Mutating a minibinder against a Ferrovibrio thioesterase family protein

The starting design is a 92-residue minibinder that rests its second helix across strands and loops of its target, a thioesterase family protein from Ferrovibrio. All structures and binding effects described here are computed, not measured.

Target sequence: MSAPPNPYTVRRIVKWGECDPAGIVYTPRFLDWVLEAAESFFAEVVGVDWFQLNQKYGLGSPSVSVKLDFRKPIQFGQPFTIEVLVRRLSRSTITYAMRGRNGAHELCFEAELVSCIVNHAQMKSVAIPDDIRQPILAYQAATAAVLEKDAAA

Starting design: SLMEELLKEFKSRLEDLEKKIIEEDLNDAEIRILRNELEDVLVDMDNEFKFYTIFGGVEDVEEFKRRTKELKKEGLKKINDLMLKKYGRKLR

Along the binder's second helix, D40, V43, D44 and E48 meet a polar stretch of the target that includes R88, S90, S92 and S125. Farther along, binder N47, F51, I54 and F55 cover a nonpolar patch around target P62, V64, V118 and M123. From the first helix, binder E5 forms a salt bridge with target K124. Each mutant is compared with the working design, meaning the best so far, beginning with this one.

The first mutation is D40->N, at a binder aspartate that forms a salt bridge with target R88 and rests against S90. It is predicted to make the binder more potent at binding the target. N40 keeps the S90 contact and hydrogen bonds to R88, while binder N36 gains a hydrogen bond to R88 and binder E48 a salt bridge with target R91. These neighboring gains may outweigh the lost charge pair. N40 joins the working design.

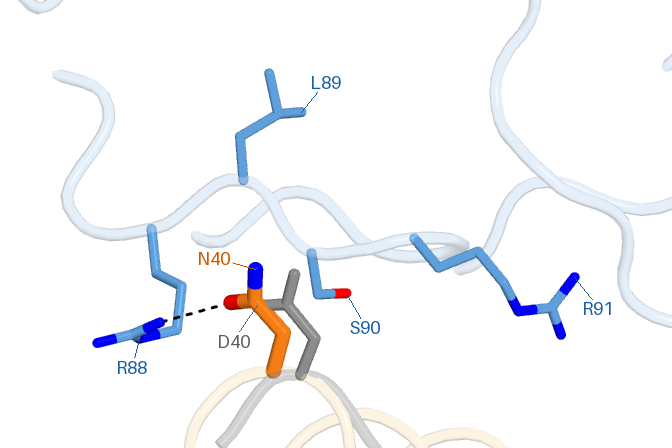
D40->N near target R88, S90 and R91, with the old side chain in gray, the new one in orange and target residues in blue. Throughout, dashed lines are the polar contacts of just the one model drawn; only those that persist from model to model count as bonds in the text.

R13->D reverses a charge on the first helix, where the binder's arginine lies against the similarly positive target R91. With this mutation, the complex is expected to be far less stable. Offering R91 an opposite charge looks sensible, but the mutant cannot be placed reliably on the target, so there are no contacts to explain the result. R13 stays.

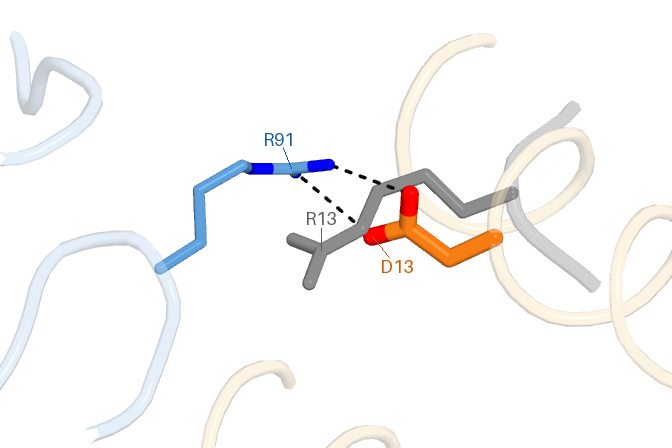
R13->D beside target R91.

N40->T replaces the binder asparagine that hydrogen bonds to target R88 and touches S90. In the model, it appears to impair binding severely. The bound arrangement is again uncertain. One possibility is that threonine, which branches close to the backbone, lacks the shape and reach that let both asparagine and aspartate engage R88. N40 is retained.

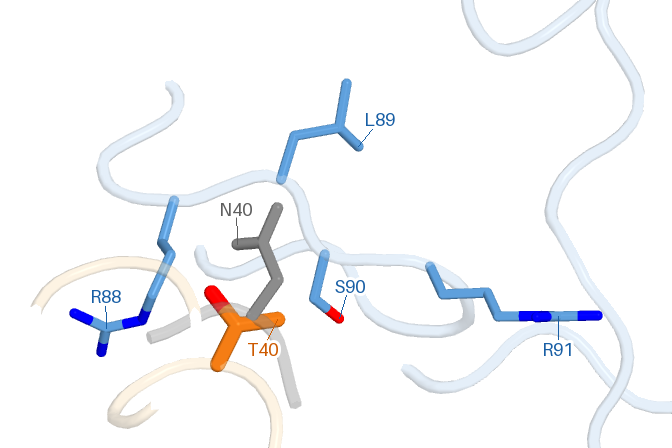
N40->T near target R88, S90 and R91.

N47->G removes a second-helix side chain that lies against target V64 and V114. The prediction is a more potent binder. G47 only grazes target V64 and T93, and binder K50 now meets V64 as binder F51 leaves it. Glycine usually costs helix stability, but removing a polar amide from a nonpolar surface may more than repay that cost. G47 is carried forward.

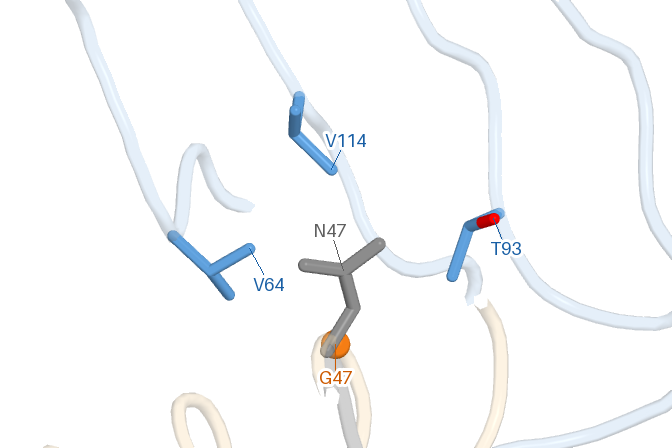
N47->G with target V64, T93 and V114.

V43->A trims the binder residue one turn earlier, where valine leans on target R88. Assuming the binder acquires it, the computed complex becomes more stable. Alanine still touches R88, and no new partner appears. A smaller side chain may seat more comfortably here, and alanine also suits a helix better than valine. The working design takes A43.

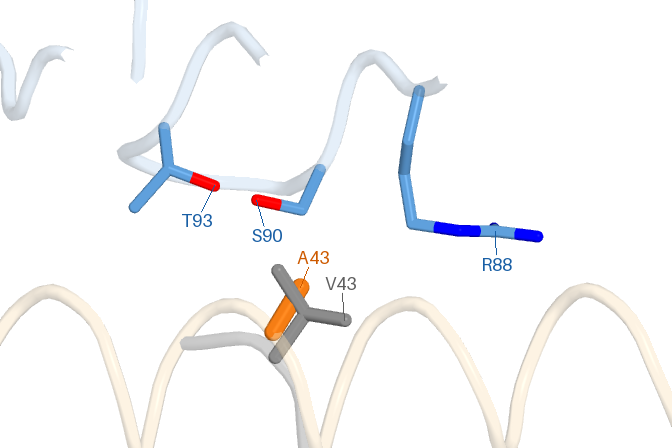
V43->A with target R88, S90 and T93.

F10->W enlarges a first-helix residue that has no lasting contact with the target. As modeled, it appears to enhance binding. W10 makes no consistent contact either, so the interface does not explain the gain, although altered packing within the binder might. W10 is kept alongside N40, A43 and G47.

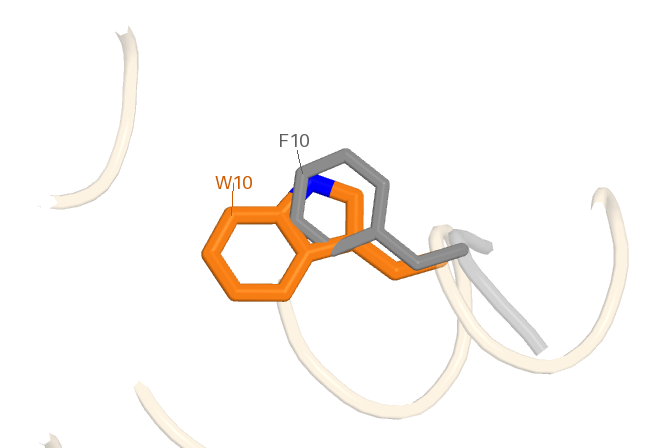
F10->W, with no target residue near enough to be drawn.

Y52->N replaces a second-helix tyrosine that lies against target K124 and hydrogen bonds to S125, including its backbone. The mutant is predicted to bind less potently. N52 still bonds to S125 but loses the backbone bond and the K124 contact. Elsewhere, binder L2 and F51 reach K124, while binder E48 loses its bond to S125 and binder I54 and F55 leave target V64 and P62, respectively. The long aromatic side chain probably supplies a combination of reach and surface that asparagine cannot. Y52 stays.

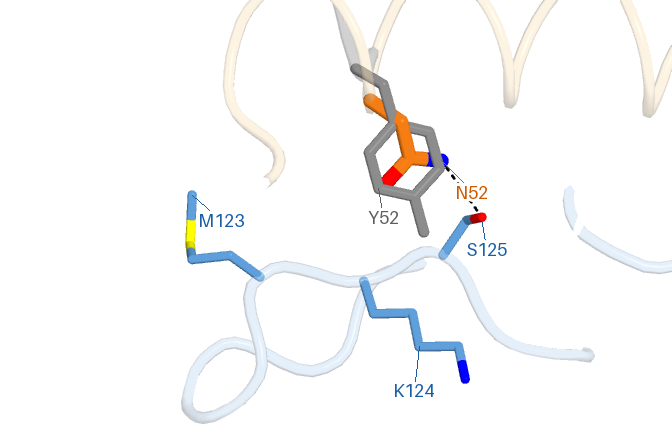
Y52->N beside target M123, K124 and S125.

F55->W puts a larger ring where the binder's second helix touches target P62 and M123. The complex is expected to be about as stable as before. W55 keeps both partners, while binder I54 loses contact with target V64. The extra ring surface seems to find nothing more to cover, and the working design keeps F55.

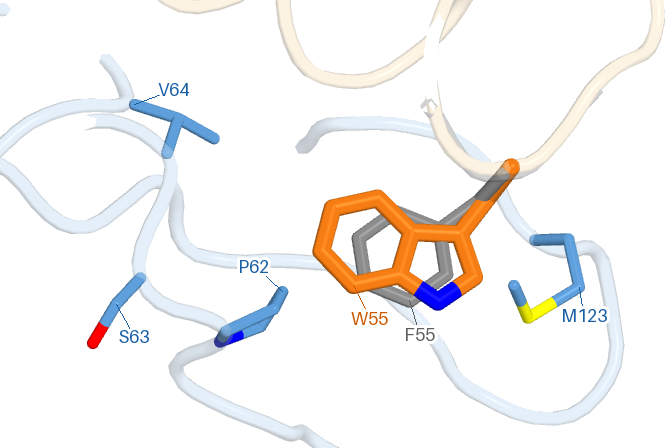
F55->W with target P62, V64 and M123.

A43->V restores the starting residue at a binder position where alanine now only brushes target R88, S90 and T93. Modeling suggests that this impairs binding. Valine rests against R88, and binder I54 parts from target V64. This agrees with the earlier comparison of the two residues and suggests that bulk here disturbs how the helix sits. A43 remains.

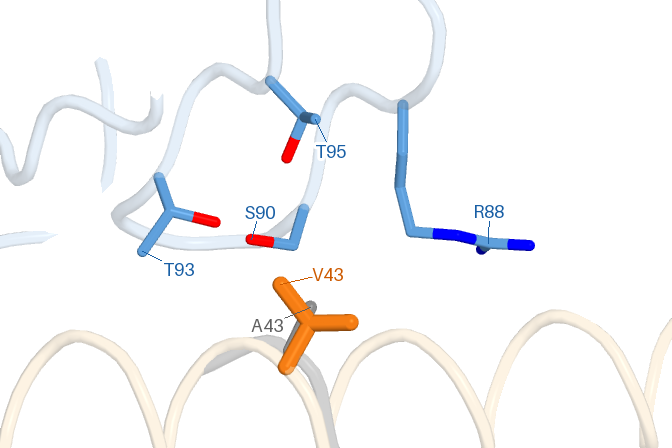
A43->V near target R88, S90, T93 and T95.

N36->E changes a second-helix asparagine whose hydrogen bonding to target R88 involves both backbone and side chain. The predicted potency is about equal to that of the working design. E36 forms a salt bridge with R88 instead, apparently exchanging one kind of polar attachment for another of similar worth. N36 is retained.

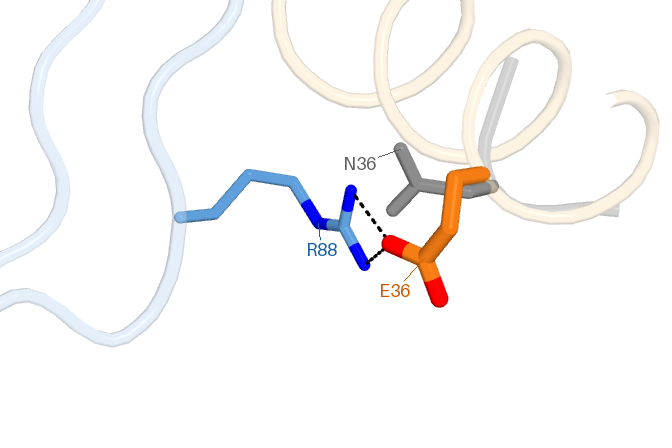
N36->E beside target R88.

A43->I places a larger, branched side chain where the binder's alanine skims target R88, S90 and T93. With it, the computed complex is much less stable. I43 contacts R88 and binder D44 gains a hydrogen bond to target T93, but binder I54 leaves target V64. That loss also occurs with F55->W, so it is unlikely to be the whole cause. The order of alanine, then valine, then isoleucine points to limited room, and A43 stays.

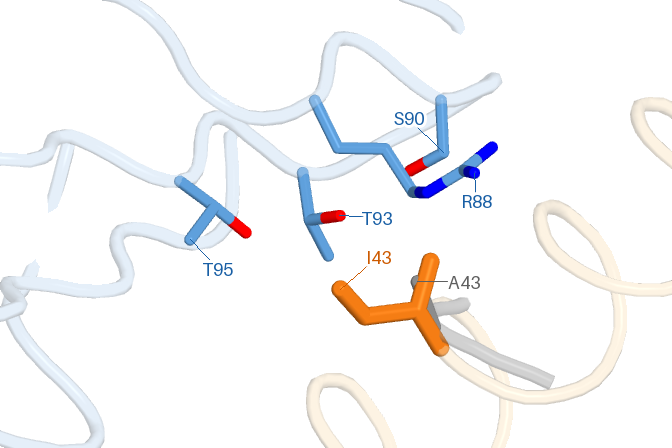
A43->I near target R88, S90, T93 and T95.

N36->L substitutes a nonpolar side chain for the binder amide that hydrogen bonds to target R88. In the model, binding appears to weaken. L36 finds no steady partner, and binder N40 also loses its bond to R88, although binder E39 gains a salt bridge there. Since asparagine and glutamate fare alike, position 36 probably needs a polar group that can engage the arginine. N36 is kept.

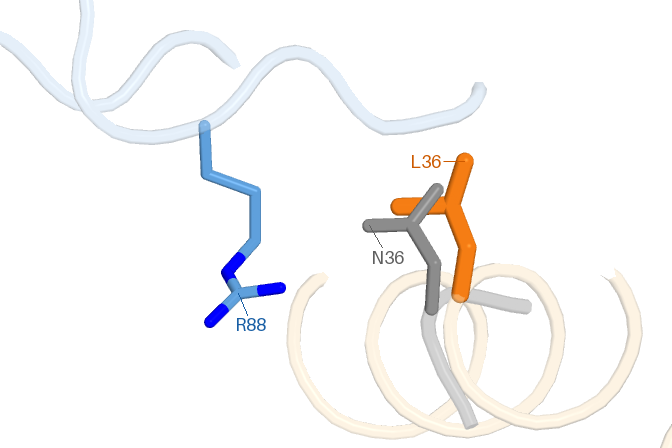
N36->L beside target R88.

E48->P replaces a second-helix glutamate that hydrogen bonds to target S92 and S125. It is predicted to leave the binder far less potent. Proline touches target C116 and S125 but makes neither bond. Binder F51 loses target C116, binder Y52 loses a bond to S125, and binder I54 loses target V64. Proline lacks the backbone NH that a helix relies on, so distortion probably compounds the missing bonds. E48 stays.

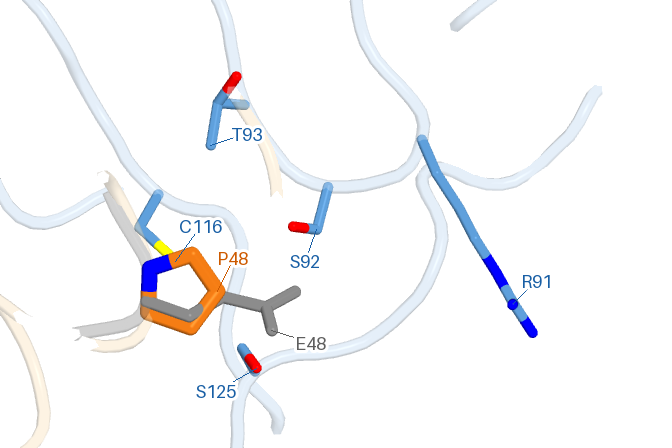
E48->P with target S92, C116 and S125.

D44->S shortens a binder aspartate nestled against a target loop, where it hydrogen bonds to S90 and S92 and to the backbone of R91 and S92. The resulting complex is expected to be less stable. S44 makes only glancing contact with the loop, and binder E48 loses its bond to target S125. A short hydroxyl side chain probably cannot stand in for a carboxylate that accepts bonds from several directions. D44 is retained.

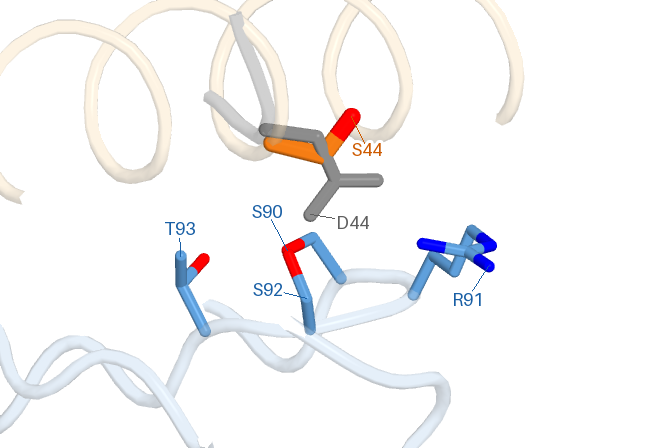
D44->S with target S90, R91, S92 and T93.

D44->Q exchanges the same loop-bound aspartate for a longer, neutral amide. As modeled, it appears to impair binding. Q44 lies against target R91 without the hydrogen bonds. Taken with serine, this suggests that the loop suits aspartate's particular length and charge, though these mutants do not separate the two. D44 remains.

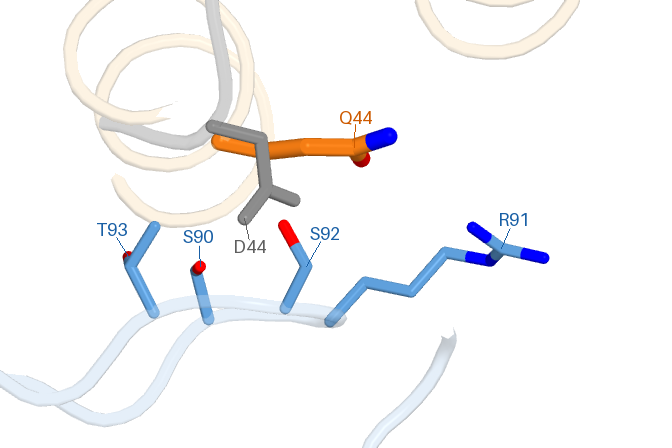
D44->Q with target S90, R91, S92 and T93.

F55->L removes the binder ring that touches target P62 and M123 while keeping the position nonpolar. Predicted potency is about unchanged. L55 keeps only M123, and binder F51 gains contact with target K124. All three residues tried at this position reach M123, which may be enough. The working design keeps F55.

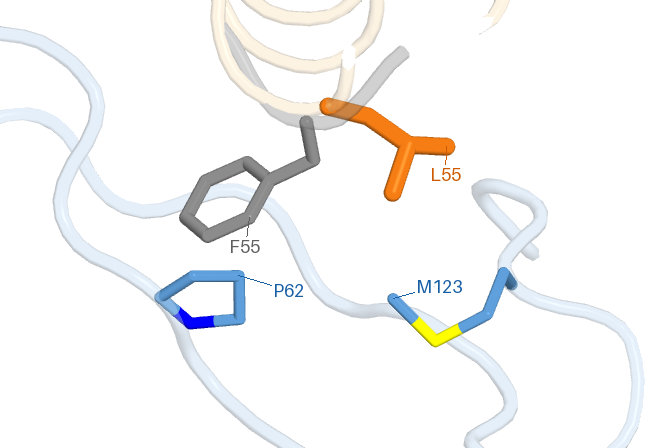
F55->L beside target P62 and M123.

The best design of the series carries F10->W, D40->N, V43->A and N47->G. It is predicted to bind far better than the starting design, and its interface is modeled with confidence.

Final design: SLMEELLKEWKSRLEDLEKKIIEEDLNDAEIRILRNELENVLADMDGEFKFYTIFGGVEDVEEFKRRTKELKKEGLKKINDLMLKKYGRKLR

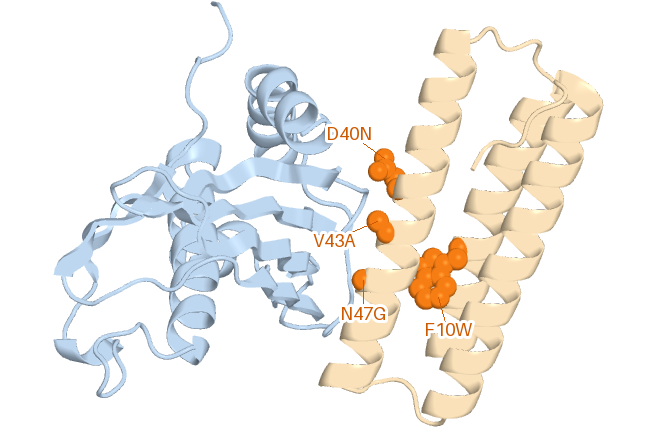
The whole final complex, with the target in pale blue, the binder in pale orange and side chains that differ from the start as orange spheres.

Against this target, the predictions favor a helix with well-fitted polar anchors: binder D44 at the target loop from S90 to S92, binder E48 at target S92 and S125, and binder Y52 at target K124 and S125. Facing target R88, they favor asparagine at binder position 40 and either asparagine or glutamate at 36. Among these anchors, small residues do best, with alanine at 43 and glycine at 47.

Binder K50, F51, I54 and F55 cover the target's nonpolar patch, and position 55 accepts phenylalanine, tryptophan or leucine about equally. On the first helix, the predictions prefer W10 to phenylalanine and R13 to aspartate, for reasons the contacts leave open. They argue against branched bulk at 43, threonine at 40, leucine at 36, proline at 48, and replacements for D44 or Y52 that give up hydrogen bonds to the target's backbone.